The target is a DUF1820 domain-containing protein from Gammaproteobacteria.

Target sequence: MSVMAVEEPIYRVVFVNQDKVYELYVRHVYQSDLWGFLELEGFVFGSRTELLVDPSEEKLRQQFGEVKRTYVPMHAVIRIDEVRQSGVAKISEAKGTITPFPVMPPKKST

Starting minibinder: DVVEGLRYFARKLAGKRPELARRIAEVAERPEELERIAGEPGSPARRALLRLFEAIEEVTREGIVKPRKPRELEAFAAIMAFLAKLRAQ

Predicted starting complex, target first:
């Protein structure tokens, strides 16, 4: 078995919760046995160490550092990417007034 | 995103639910009409669209389509977000 240090996949998940947009990195993402929910497990935060500490990421590390898994309603999920390495976790205010349901403005791509 | 979600479900259902797959594909061919119809509360077209999205939810709940890979989960998430929009009015 050559090698592959199976670079464990990391997933970037973007979702809305209570008018905030979360961008988090996790090792596992899958549909929950609880219907209508996505499960996120294995939160990954940047292991940095220099002055690259983002205050938003530190807040999320405090919120999710003890969390083994969390459940996000499927309809609140905006984007799921498999990425080669984690980036900086972020939480921001939904700009303007993101409506709770659609995140699609009238003009998308063509 | 919702159009890609519709295309994913049409592809996955072509063998097991071909009539549903055809209806999904027809809707995916007219993406600008999705937003217009969703904005017409109470119209017959909106009710038909709601029933279509509910049928997609049902086949996933029944396990006929099982989104698992990240892009598949994102496709399903887009469908569920649009369904929530249709249910809201």

All structures and binding outcomes here are computational predictions, and none comes from an assay.

Q: With the starting minibinder as the template, what does P70->F in helix 5 do?

A: Predicted affinity falls sharply. Binder P70 rests against target Y11, whereas the phenylalanine variant cannot be placed on the target with confidence. The site may lack room for a large ring, or the helix may depend on proline's rigid backbone. P70 stays.

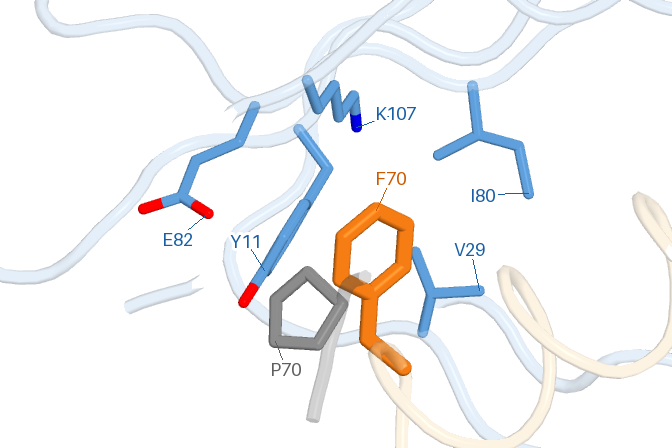
P70->F is shown near target Y11, V29 and I80, with the old side chain gray, the new one orange and target residues blue. Each close-up shows one of several predicted models, with close polar atoms joined by dashes; the text counts only contacts that most of the models share.

Q: How does A81->R in helix 5 compare with the template?

A: Predicted binding is stronger, and R81 joins the template. Alanine touches only target H75. Arginine keeps that contact, reaches target I78 and hydrogen-bonds to the backbone of target V77. Its length and hydrogen-bond donors probably let it use a backbone group that alanine cannot.

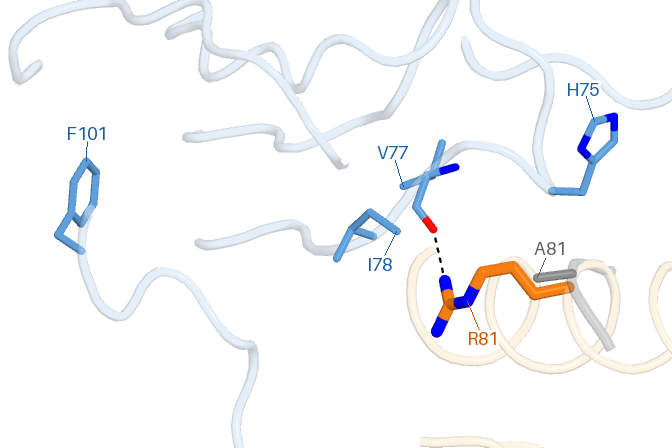
A81->R is shown with target H75, V77 and I78.

Q: What follows from P70->Y?

A: Predicted binding is much weaker, so proline remains. As with phenylalanine, the contact with target Y11 gives way to a complex that cannot be modelled reliably. Both results suggest that compact, rigid proline suits this spot better than an aromatic ring.

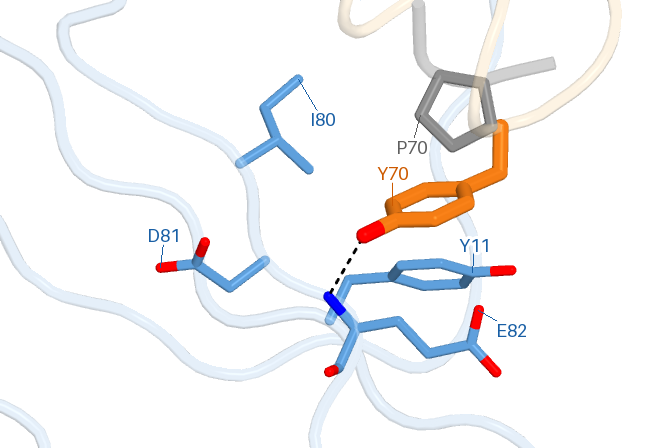
P70->Y is shown with target Y11 and I80.

Q: What happens when R61->W in helix 4 is paired with A77->M in helix 5?

A: Predicted affinity drops steeply, and neither mutation is kept. In the template, R61 lies against target W35 and A77 against target M74 and V77. The variant has no dependable binding arrangement. Added bulk could crowd either site, but the two effects cannot be separated.

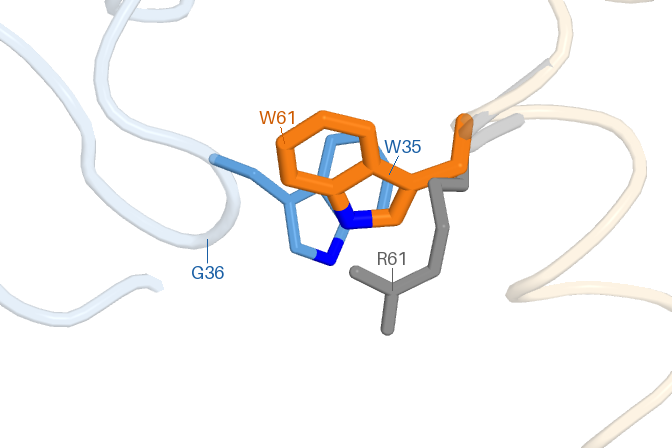
R61->W is shown near target W35 and G36, with the variant overlaid on the template's pose.

Q: How does the binder fare with E32->Q in helix 3 and E57->L in helix 4?

A: Its predicted binding is far weaker, and the template stands. Binder E32 has no consistent contact with the target, while E57 leans on target W35. Each mutation removes a negative charge, but the variant yields no trustworthy pose, so contacts cannot show which matters.

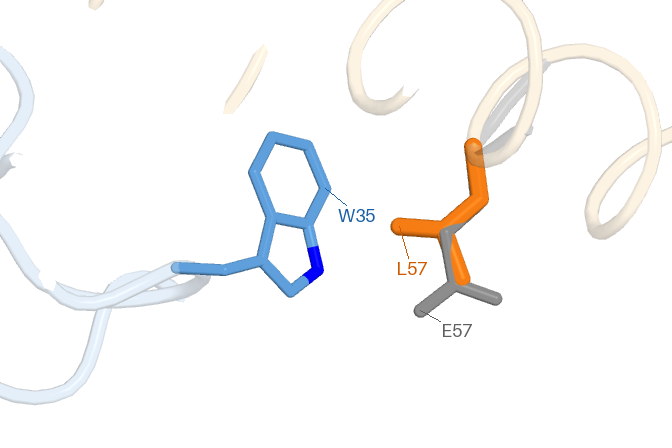
E57->L is shown near target W35, with the variant overlaid on the template's pose.

Q: What is the effect of T60->V in helix 4 together with K85->F in helix 5?

A: Predicted affinity rises, and both enter the template. Threonine only grazes target Q31 and W35, whereas valine settles against W35. Lysine has no lasting partner, whereas phenylalanine meets target F101. The binder also shifts, and its E57 gains a hydrogen bond to target W35. Covering aromatic rings with nonpolar side chains plausibly helps, though neither mutation can be credited alone.

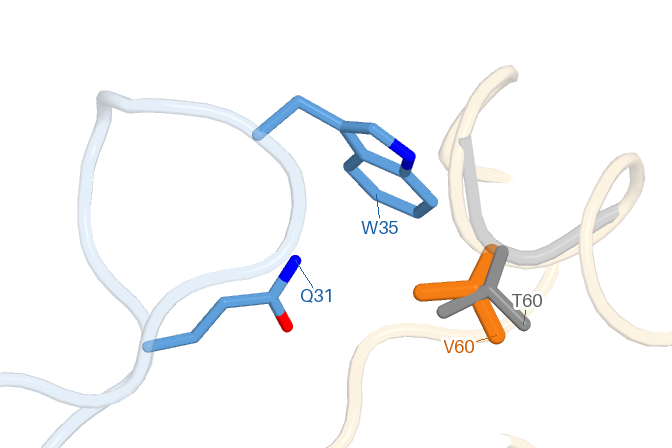
T60->V is shown with target Q31 and W35, the earlier binder overlaid on the new pose.

Q: What does E74->N in helix 5 do?

A: Predicted binding becomes much stronger, and N74 is carried forward. Glutamate touches target R79 and I80 and hydrogen-bonds to the I80 backbone, but sits near the like charge of target D81. Shorter, neutral asparagine keeps the bond and the I80 contact while leaving R79.

Elsewhere, the backbone of binder P67 gains a hydrogen bond to target Q31, binder P70 and L73 reach target I80, and L73 leaves target V29. Relief of repulsion and a closer fit against the strand may both contribute.

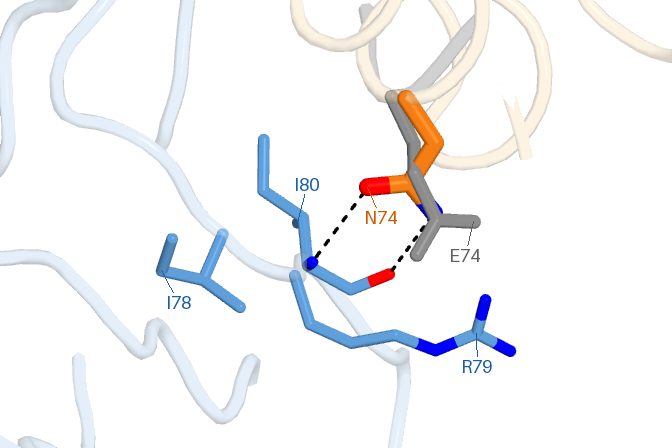
E74->N is shown with target I78, R79 and I80.

Q: How do R81->V and F82->W, both in helix 5, perform together?

A: They lower predicted affinity greatly and are dropped. Valine still touches target H75 and adds P100 and F101, but loses arginine's hydrogen bond to the target V77 backbone. Binder position 82 trades target V103 for P102, and the binder moves. The missing bond is a plausible cost, although the bulkier tryptophan could also be responsible.

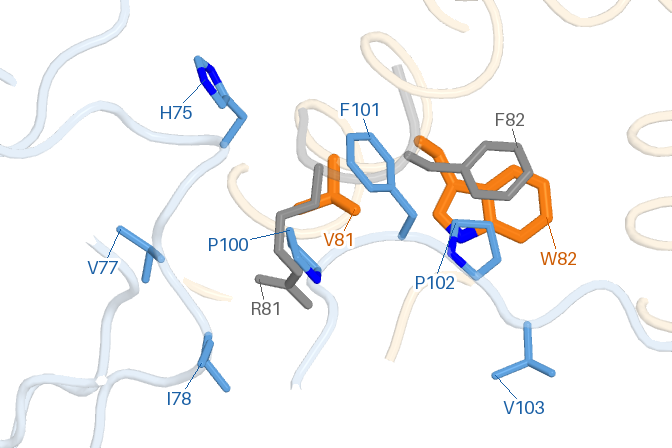
R81->V and F82->W are shown with target H75, V77 and P100 through V103.

Q: What comes of V60->M?

A: Predicted affinity is about level, so the template keeps valine. Both side chains lie against target W35, suggesting that either nonpolar shape serves. The hydrogen bond from binder P67 to target Q31 disappears without an evident net cost.

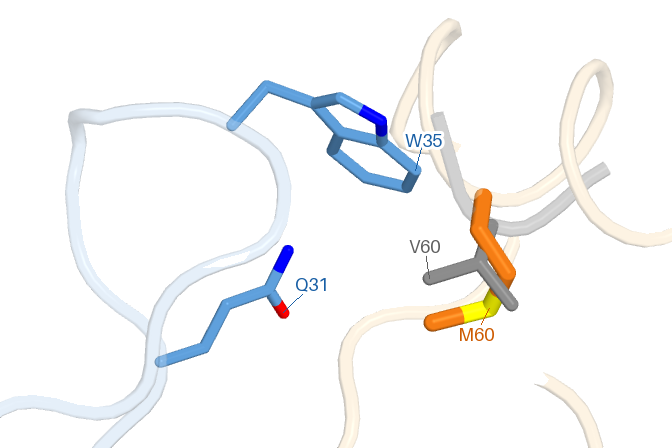
V60->M is shown with target Q31 and W35.

Q: What happens with E35->L in helix 3 plus A77->Y in helix 5?

A: Predicted binding weakens greatly, and neither is adopted. Glutamate rests on target V103, which leucine only brushes. Tyrosine retains alanine's contacts with target M74 and V77, adds L38 and I80, and hydrogen-bonds to Q31. However, binder P67 and F76 lose target Q31, and binder L73 loses target L38. The large ring seems to gain contacts by displacing its neighbors, though the mutation at 35 may share the blame.

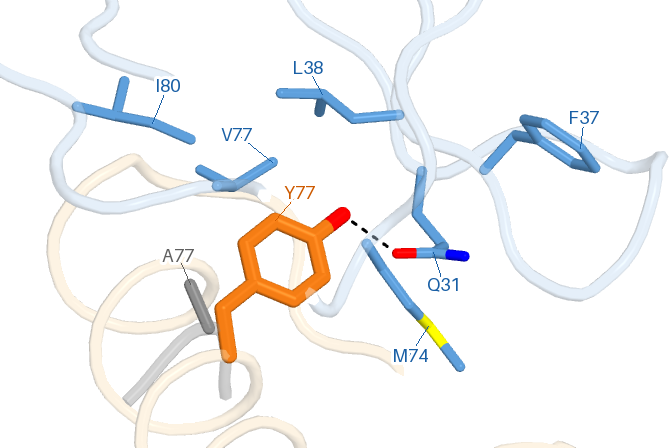
A77->Y is shown with target Q31, L38, M74, V77 and I80.

Q: How does N74->Q compare with the template?

A: Predicted affinity is far lower, so N74 stays. Glutamine still hydrogen-bonds to the target I80 backbone, but lies against target R79 instead of I80. Both amides are neutral, so the extra methylene probably spoils the fit. Asparagine's advantage over glutamate thus seems to involve length, and not charge alone.

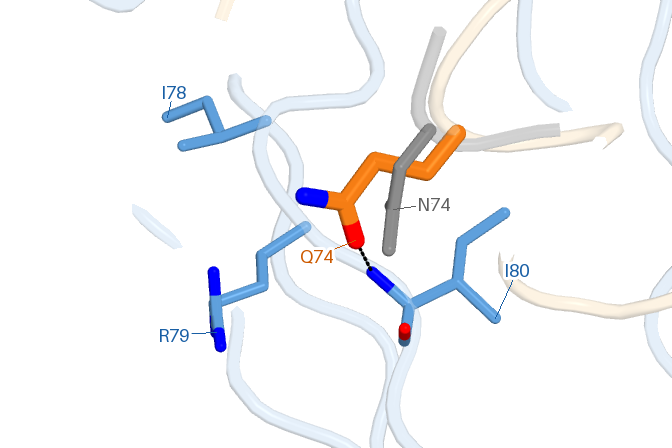
N74->Q is shown with target I78, R79 and I80.

Q: What does N74->M do?

A: It makes predicted binding much weaker and is not kept. Methionine touches target R79 and I80 but cannot reproduce asparagine's hydrogen bond. The binder repositions: its P67 and F76 lose target Q31, and its L73 slips from target I80 back to V29. Nonpolar contact apparently cannot replace a short polar link to this strand.

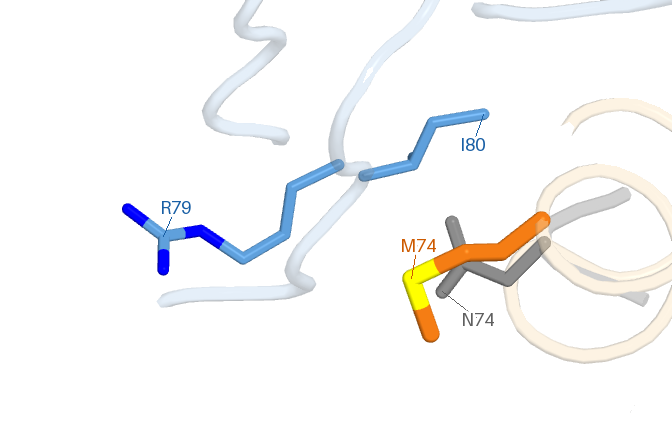
N74->M is shown with target R79 and I80.

Q: What is the effect of the charge reversal E35->R?

A: Predicted binding hardly changes, and E35 remains. Glutamate lies against target V103, while arginine only skims it. Neither that contact nor the sign of the charge appears to matter much.

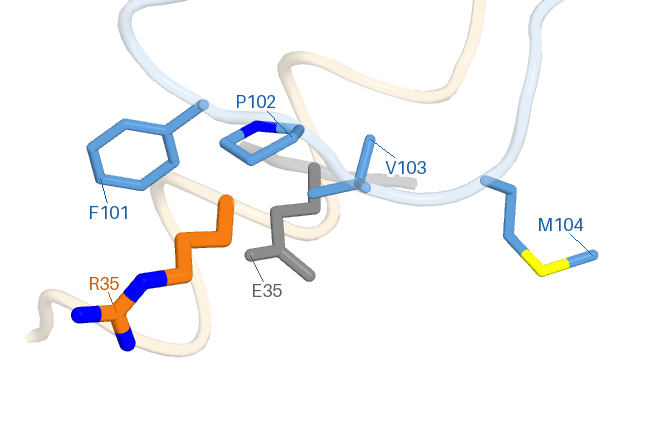
E35->R is shown with target F101 through M104.

Q: How does the binder fare with R61->M?

A: Predicted affinity falls a long way, and arginine is retained. Both residues rest on target W35. The bond from binder P67 to target Q31 is lost, but V60->M loses it too without harm, so the contacts do not explain the fall. Arginine's positive charge may matter, perhaps through attraction to the tryptophan ring.

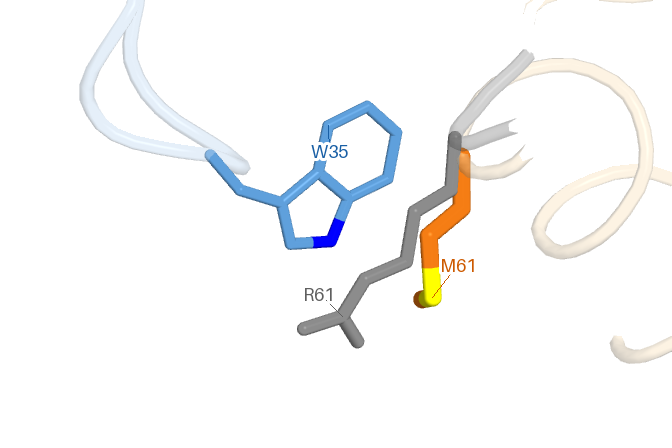
R61->M is shown with target W35.

Q: What results from A14->E in helix 1 combined with N74->I?

A: Much weaker binding is predicted, and the template is unchanged. Binder position 14 has no regular target contact in either form. Isoleucine touches target R79 and I80 but forfeits the hydrogen bond to the I80 backbone, and binder P67 loses its bond to target Q31. Position 74 is the likelier cause, given the other variants there, although this pair does not isolate it.

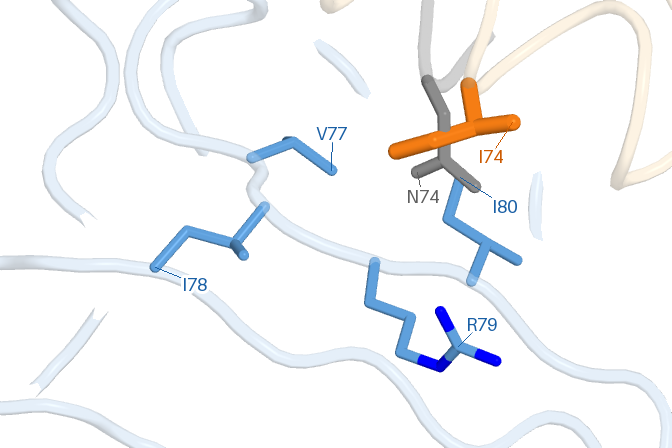
N74->I is shown with target V77 through I80.

Q: What does M80->E in helix 5 do?

A: Predicted affinity holds roughly steady, and methionine stays. Glutamate touches target M74 and H75, as methionine does. Its carbon stem may supply enough contact while the charged tip remains in water.

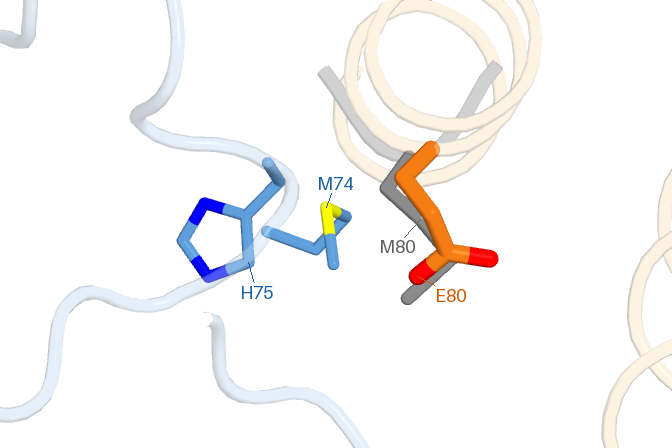
M80->E is shown with target M74 and H75.

Q: How does E57->M compare with the template?

A: Predicted binding is about the same, so E57 is kept. Either side chain lies against target W35, suggesting that a negative charge is not required here.

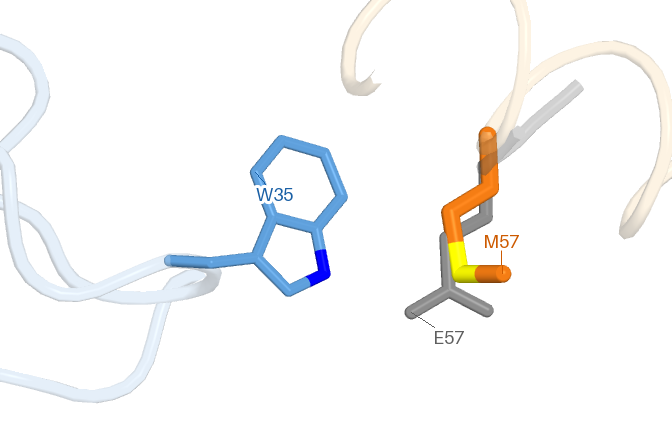
E57->M is shown with target W35.

The best design overall carries T60->V, E74->N, A81->R and K85->F. Its interface is modelled with confidence, and its predicted binding is far stronger than that of the starting minibinder.

Final sequence: DVVEGLRYFARKLAGKRPELARRIAEVAERPEELERIAGEPGSPARRALLRLFEAIEEVVREGIVKPRKPRELNAFAAIMRFLAFLRAQ

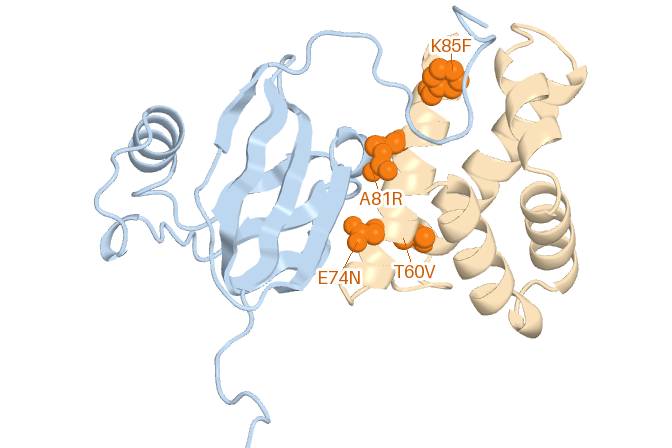
The final complex is shown with the target pale blue, the binder pale orange and side chains that differ from the start as orange spheres.

The predictions favor a binder whose helix 5 combines close nonpolar packing with hydrogen bonds to the target's backbone. The clearest preference is for short, neutral asparagine at 74, bonding to target I80. Long arginine at 81 reaches the backbone of target V77. Compact residues appear to suit 70, against target Y11 and I80, and 77, against target M74 and V77, although 77 is only changed in pairs. Binder L73 and F76, never varied, add packing around target L38 and W35, respectively.

On helix 4, the predictions favor covering target W35 with arginine at 61 and valine or methionine at 60. Binder F85 is supported only together with V60, and its contact with target F101 does not persist in the final model. Binder positions 35, 57 and 80 each tolerate a change of charge.

The predictions disfavor aromatic rings at 70, longer or nonpolar side chains at 74, methionine at 61 and, less certainly, bulk at 77 or loss of arginine at 81. Extra contacts seem to be a poor trade when they disturb the existing fit.